# Side-chain swaps in a minibinder against an Alcaligenaceae endoribonuclease

This site on an Alcaligenaceae endoribonuclease poses a mixed chemical problem. Loops bearing proline, valine and histidine border helices rich in charged and polar side chains, so a binder must cover nonpolar surface while accommodating both signs of charge.

Target sequence: MSAPLTVTLPGAVHSLPFSPALVWGGLVFVSGQVGKHPVSDAFAEDIDAQTRQTLSNIKALLEAAGTSLDKALRMTIYMTDMQNEFAAMNAVFKEFFHGALPARSTVGISHLAKPGLKIEIDLVAYKD

Starting binder, 64 residues: QPLDLSTEELIVILWDLYFENDARGARAAAAAEESDDEDARDEYRRNEALSSFILQIIIRLASQ

Computed backbone of the complex, before any changes:
Amino acid sequence: MSAPLTVTLPGAVHSLPFSPALVWGGLVFVSGQVGKHPVSDAFAEDIDAQTRQTLSNIKALLEAAGTSLDKALRMTIYMTDMQNEFAAMNAVFKEFFHGALPARSTVGISHLAKPGLKIEIDLVAYKD
Amino acid sequence: QPLDLSTEELIVILWDLYFENDARGARAAAAAEESDDEDARDEYRRNEALSSFILQIIIRLASQ
């Protein structure tokens, strides 16, 4: 069995001690993605925009890995204000999924790595 | 004088286009499922193809 293949978003800043995604054995493991632009590192204040950016970053990573968002198997959503923002997050999430839905957990947490970040999502997908 | 963009600046512009187009596609796909709207389905397909094309351009530029 071959070693995992690392996948990154082109042009993204290289600063953190983890792989954005790994491909191994027909599976794709995606590190927690946040609602930051991959090159400029900018992010919006509101949950709607951060959720959209997070899911778009994931979609781009999966495509670069040779798969797609509709092949997501398991997703975990971490939110800093789940009680007040869950419905808005969920509305944006629905825009990105058009058939079979992934298994999913959503949990409230105290903090993300940078102040102002509201959401982080990790996942496992399959690839044919 | 024409635009004199660095490769890095061009990649940022292309990412902005990618994300803007991807958001449009997600809305079109949602509308197509809710209302069985053939025009929204066609818009989704066009947006998916364009997003994939933009990503391929970004990949090639970053590998130069």
């Amino acid at each position: 069995m071959s070693a995992p293949l690392t996948v990154t978003l082109p042009g993204a800043v290289h600063s953190l001690p983890f792989s954005p995604a790994l491909v191994w054995g027909g599976l794709v493991f995606v590190s927690g993605q946040v609602g930051k632009h991959p090159v400029s590192d900018a992010f919006a204040e509101d949950i709607d925009a951060q959720t959209r950016q997070t899911l778009s970053n994931i979609k781009a990573l999966l495509e670069a890995a040779g798969t797609s968002l509709d092949k997501a198997l398991r997703m975990t959503i971490y939110m800093t204000d789940m009680q007040n923002e869950f419905a808005a997050m969920n509305a944006v999430f629905k825009e990105f999924f058009h058939g079979a839905l992934p298994a999913r957990s959503t949990v409230g947490i105290s903090h993300l790595a940078k102040p102002g970040l509201k959401i982080e999502i990790d996942l496992v997908a399959y690839k044919d | 004088q024409p635009l004199d963009l660095s490769t890095e600046e061009l990649i940022v512009i292309l990412w902005d286009l990618y994300f803007e187009n991807d958001a449009r596609g997600a809305r079109a796909a949602a509308a197509a499922e809710e209302s069985d709207d053939e025009d929204a389905r066609d818009e989704y397909r066009r947006n998916e193809a364009l997003s994939s094309f933009i990503l391929q351009i970004i990949i090639r530029l970053a590998s130069q």

All structures here are predictions, and every change in binding is a model's judgment of them rather than a measurement. Each variant is compared with the template, the best design up to that point. Swapped residues belong to the binder, and the partners they touch to the target.

## D22K and A26Y

In the binder's first helix, Asp22 hydrogen-bonds to target Ser56 and forms a salt bridge with Lys59, while Ala26 rests against Glu95 and Phe96. With both swaps, the predicted hold on the target loosens sharply, and no reliable pose emerges. Lysine may be repelled by Lys59, tyrosine may not fit, or both.

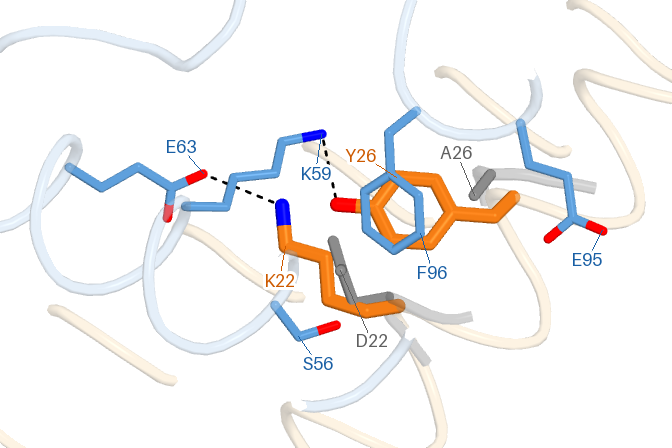
D22K and A26Y near target Ser56, Lys59, Glu95 and Phe96, with old side chains gray, new ones orange and target residues blue. Dashes in these pictures mark polar contacts in a single prediction; the text follows the consensus of the predictions, so the two can differ.

## V12Y and Y18L

Val12 touches target Val39, and Tyr18 touches Ala60. The computed change in binding is an increase, and this variant becomes the template. Tyr12 reaches both His37 and Val39. Leu18 has no lasting partner, but binder Leu55 now meets Ala60. Wider loop coverage or a better seated second helix could explain the gain.

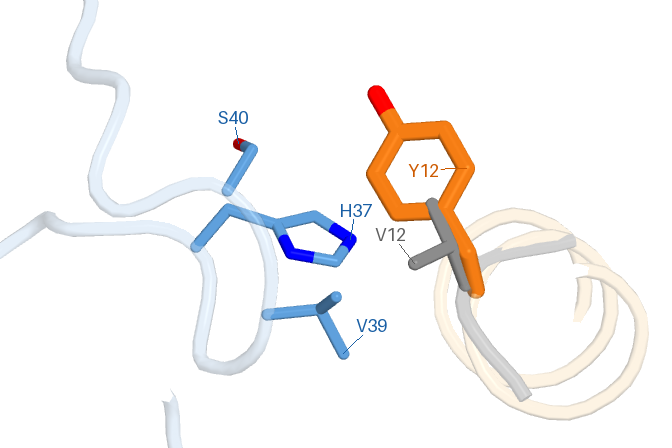
V12Y beside target His37 and Val39.

## I11A and A30I

Ile11 grazes target Pro10 and Val39, and Ala30 grazes Glu95. Introduced together, the swaps severely impair predicted binding. The model cannot place the binder with confidence, and such faint original contacts do not explain why.

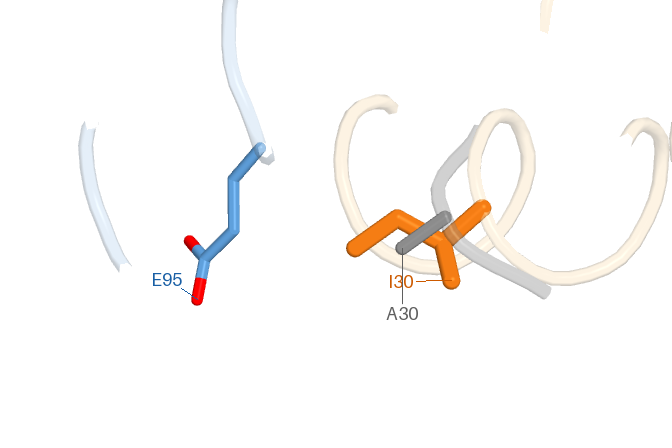
A30I beside target Glu95.

## D16N and A62L

Asp16 hydrogen-bonds to target His37, and Ala62, in the second helix, lies against Pro10. The modelled hold loosens. Asn16 keeps the hydrogen bond, and Leu62 touches Gly11 as well as Pro10. The cost may lie in the lost charge or in crowding of the loop.

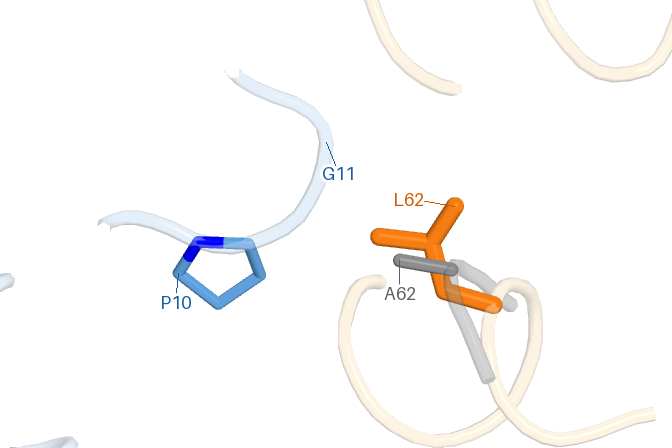
A62L beside target Pro10 and Gly11.

## L55F

Leu55 sits against target Ala60 and Glu63. The computed effect is a large decrease in binding, with no dependable docked arrangement. A rigid aromatic ring probably cannot fit where leucine meets the target helix.

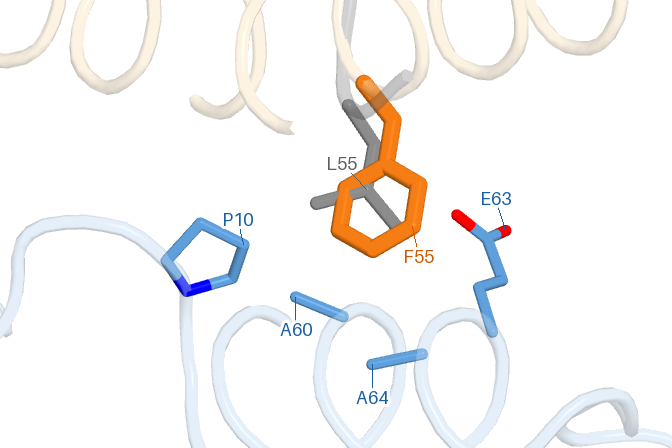
L55F among target Pro10, Ala60, Glu63 and Ala64.

## E33D

Glu33 only brushes target His98. Shortening it has essentially no effect on predicted binding, and the template stays. Asp33 is just as marginal, suggesting that neither acid contributes much.

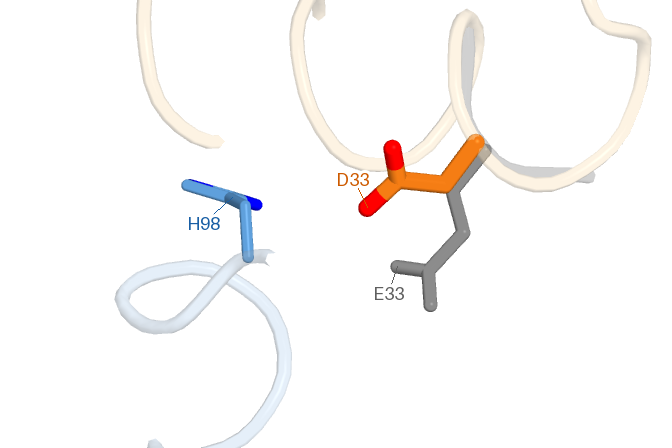
E33D beside target His98.

## S52L

Binder Ser52 hydrogen-bonds to target Glu63. With leucine, the expected hold is about the same, and the swap is not kept. Leu52 leans on Glu63, perhaps replacing an exposed hydrogen bond with packing of similar worth.

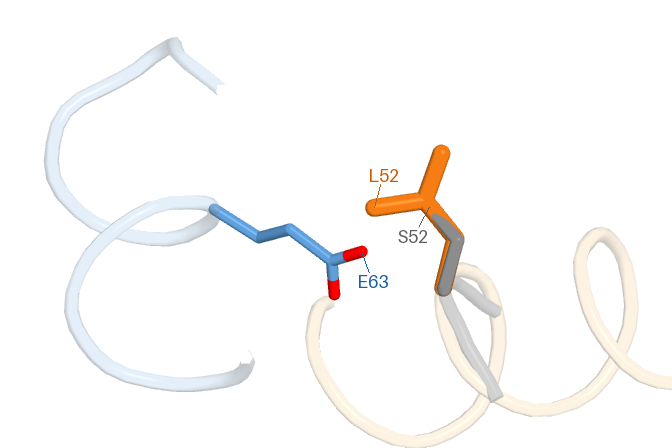
S52L beside target Glu63.

## Y12A and W15Y

Tyr12 covers target His37 and Val39. Trp15 touches Leu9, Pro10, His37, Pro38 and Ala60, and hydrogen-bonds to the Pro10 backbone. Predicted binding increases, giving a new template.

Tyr15 preserves the backbone bond and contacts Pro38 and Val39, while Ala12 retains Val39. Binder Glu8 now reaches Val39, and Ile11 reaches Gly11. The smaller pair may let the helix settle closer to the loops, though neither swap is tested alone.

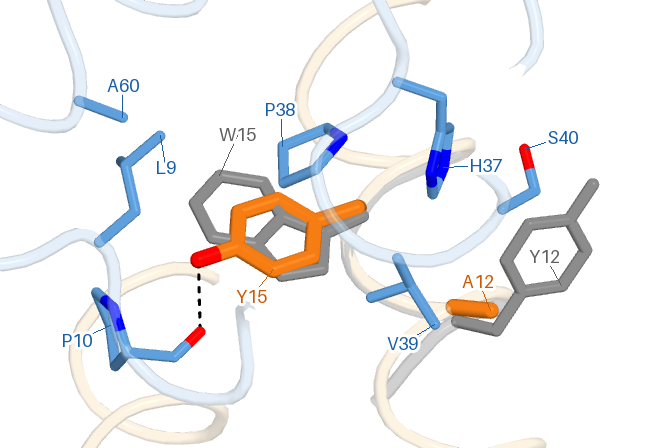
W15Y and Y12A near target Pro10, His37, Pro38 and Val39.

## A12T, D22E and A29M

Ala12 touches target Val39, Asp22 engages Ser56 and Lys59, and Ala29 touches His98. Together, the swaps leave modelled binding about level and are not retained. Glu22 preserves the hydrogen bond and salt bridge, Met29 stays on His98, and Thr12 only skims His37 and Val39. Binder Glu33 gains a hydrogen bond to His98 and Ile59 meets Ala64, with no net benefit. Either acid appears workable at position 22.

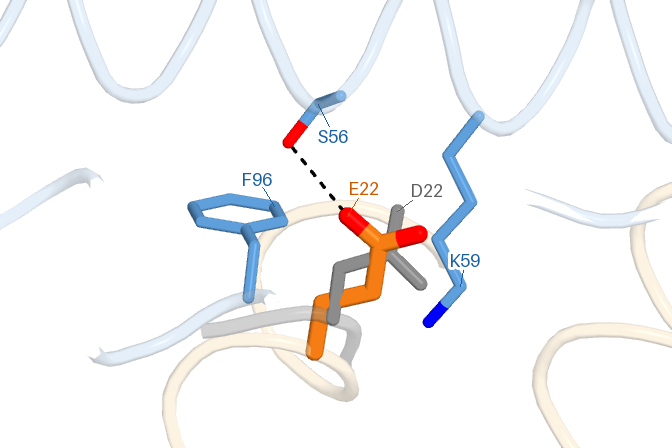
D22E near target Ser56 and Lys59.

## E8Q, F19W and E48M

Glu8 contacts target Val39, Phe19 lies across His37, Pro38, Gln53 and Ser56, and Glu48 forms a salt bridge with Lys59. The predicted hold loosens greatly.

Trp19 keeps the same partners, but Gln8 nearly leaves Val39 and Met48 has no stable contact. The hydrogen bonds from binder Asp16 and Asp22 also vanish, as does the Ala26 contact with Glu95. The larger ring may displace the helix, and the missing salt bridge may also matter.

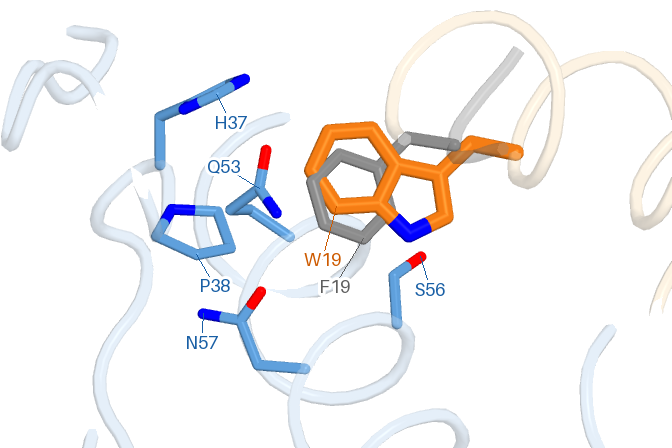
F19W among target His37, Pro38, Gln53 and Ser56.

## Y15I, D16E and A26V

Tyr15 bonds to the backbone of target Pro10 and covers Pro38 and Val39. Asp16 bonds to His37, and Ala26 touches Glu95. Computed binding falls steeply, leaving no trustworthy pose. Isoleucine cannot supply tyrosine's hydrogen bond, and the other swaps enlarge residues already touching the target, so any of the three could be responsible.

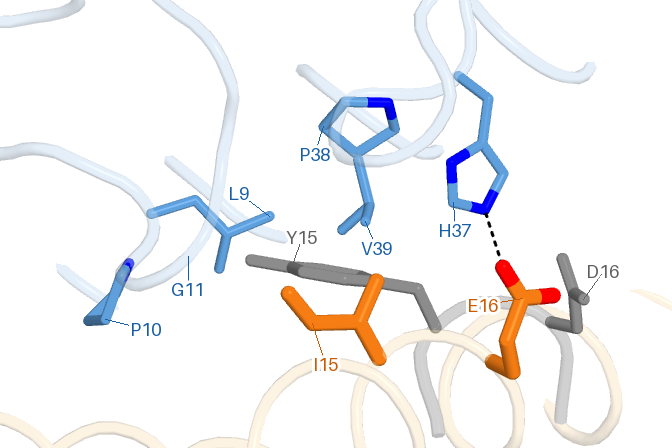
Y15I and D16E near target Pro10, His37, Pro38 and Val39.

## F19Y

Phe19 contacts target His37, Pro38, Gln53 and Ser56. Adding a hydroxyl improves predicted binding, and the variant becomes the template. Tyr19 shifts to Arg52 and Gln53, binder Ala12 gains a backbone hydrogen bond to His37, and Asp22 closes on Ser56. Tyrosine probably suits these polar neighbors without tryptophan's bulk, although no hydrogen bond from its hydroxyl appears.

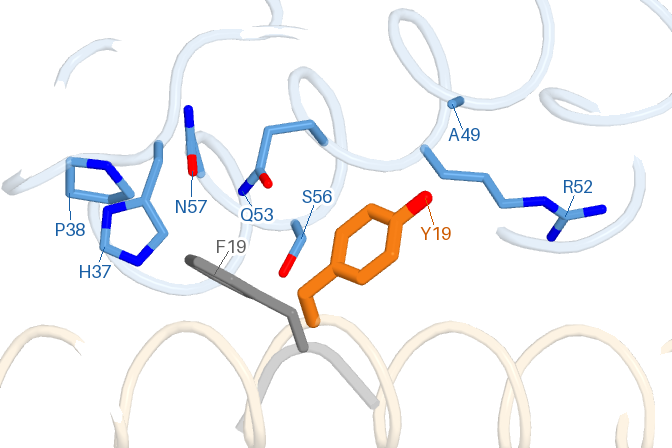
F19Y near target His37, Pro38, Arg52, Gln53 and Ser56.

## A23S, A30L and E33H

Ala23 grazes target Arg52, Ala30 touches Glu95, and Glu33 skims Phe97, His98 and Gly99. The modelled hold tightens, and all three swaps enter the template. His33 lies against His98 and hydrogen-bonds to its backbone, Leu30 stays on Glu95, and Ser23 lightly touches Arg52 and Glu95. The new bond is a plausible contributor, but its share cannot be separated.

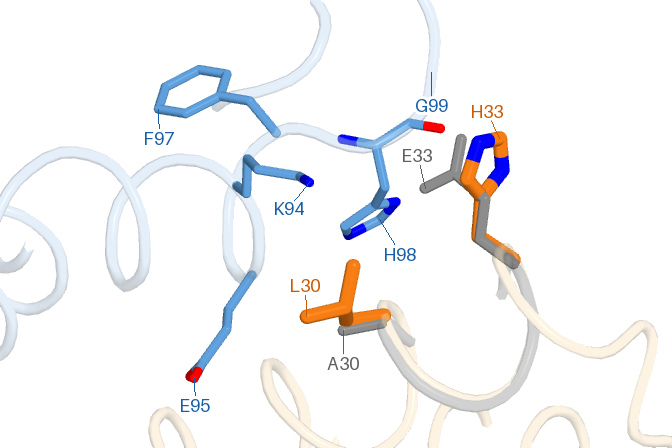
E33H and A30L near target Glu95, Phe97, His98 and Gly99.

## A12L, D22N and A26N

Ala12 touches target Val39 and bonds to His37 through the backbone. Asp22 engages Ser56 and Lys59, and Ala26 sits against Glu95 and Phe96. The computed result is a large drop in binding.

Leu12 keeps both partners. Asn22 hydrogen-bonds to Lys59 but loses the salt bridge and Ser56, Asn26 loses Phe96, and binder Leu30 leaves Glu95. Binder Glu48 also approaches the like-charged Glu63. Lost charge at 22 and added bulk at 26 are both likely causes.

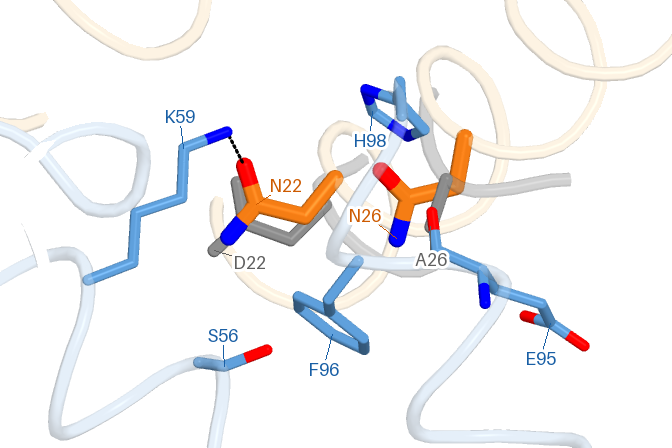
D22N and A26N near target Ser56, Lys59, Glu95 and Phe96.

## R27K and Y44S

Arg27 lies near the similarly charged target Arg52, and Tyr44 grazes His98. The pair has no appreciable effect on predicted binding and is not adopted. Lys27 touches Glu95 but remains near Arg52, so repulsion presumably persists. Ser44 gives up a marginal contact, while binder Leu30 gains Lys94 and Glu48 nears Glu63.

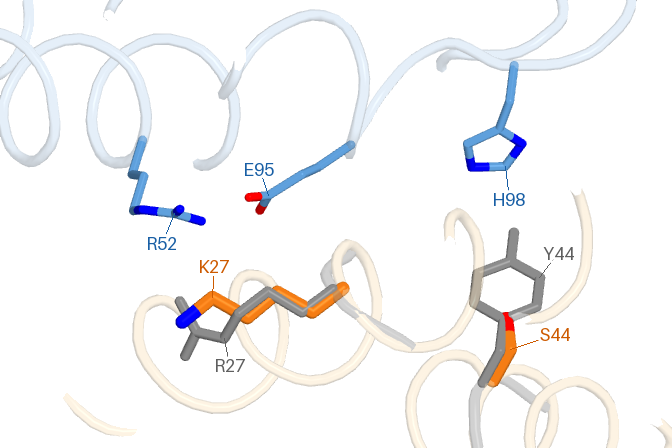
R27K and Y44S near target Arg52, Glu95 and His98.

## S23T, R27K and R45K

Ser23 brushes target Arg52 and Glu95, Arg27 is close to Arg52, and Arg45 has no consistent partner. The expected hold is essentially unchanged, and the template stands. Thr23 settles against Arg52, and Lys45 stays unengaged. Lys27 forms a salt bridge with Glu95, but still neighbors Arg52, which may limit the benefit.

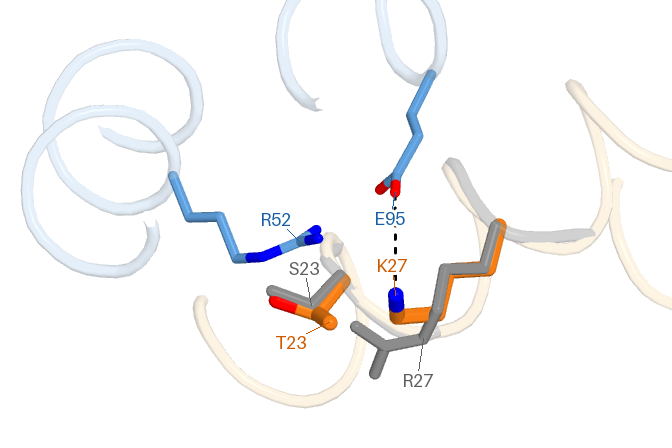
R27K and S23T near target Arg52 and Glu95.

## The final design

The best design overall is the variant that introduced A23S, A30L and E33H. Relative to the start it also carries V12A (by way of tyrosine), W15Y, Y18L and F19Y. Its interface is modelled with confidence, and its predicted binding is far better than that of the starting design.

Final sequence: QPLDLSTEELIAILYDLLYENDSRGARAALAAHESDDEDARDEYRRNEALSSFILQIIIRLASQ

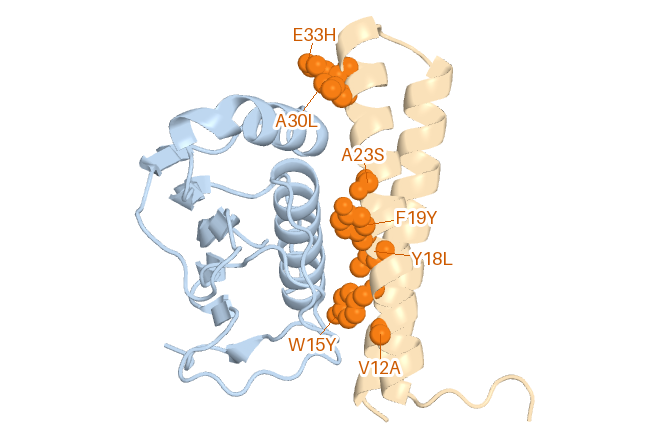
The final complex, with the target pale blue, the binder pale orange and side chains that differ from the start as orange spheres.

## What the predictions favor

At the target's loops, the predictions favor a binder with a small residue at 12, a hydrogen-bonding ring such as Tyr15 reaching the Pro10 backbone, and Asp16 facing His37. Binder Leu55, Ile58, Ile59 and Ala62 give target Pro10 an aliphatic cover.

Along the target's helices, they favor Tyr19 against Arg52 and Gln53, an acid at 22 for Ser56 and Lys59, and Glu48 as another partner for Lys59. Alanine at 26 suits target Glu95 and Phe96, and the best design continues with Leu30 on Glu95 and His33 on His98. Binder positions 27, 44, 45 and 52 tolerate the swaps tried.

The clearest thing to avoid is phenylalanine at 55, which lowers predicted binding sharply on its own. Removing the charge at 22 or 48, enlarging Ala26, replacing Asp16, and placing tryptophan at 19 or isoleucine at 15 are also suspect, although each is seen only alongside other swaps.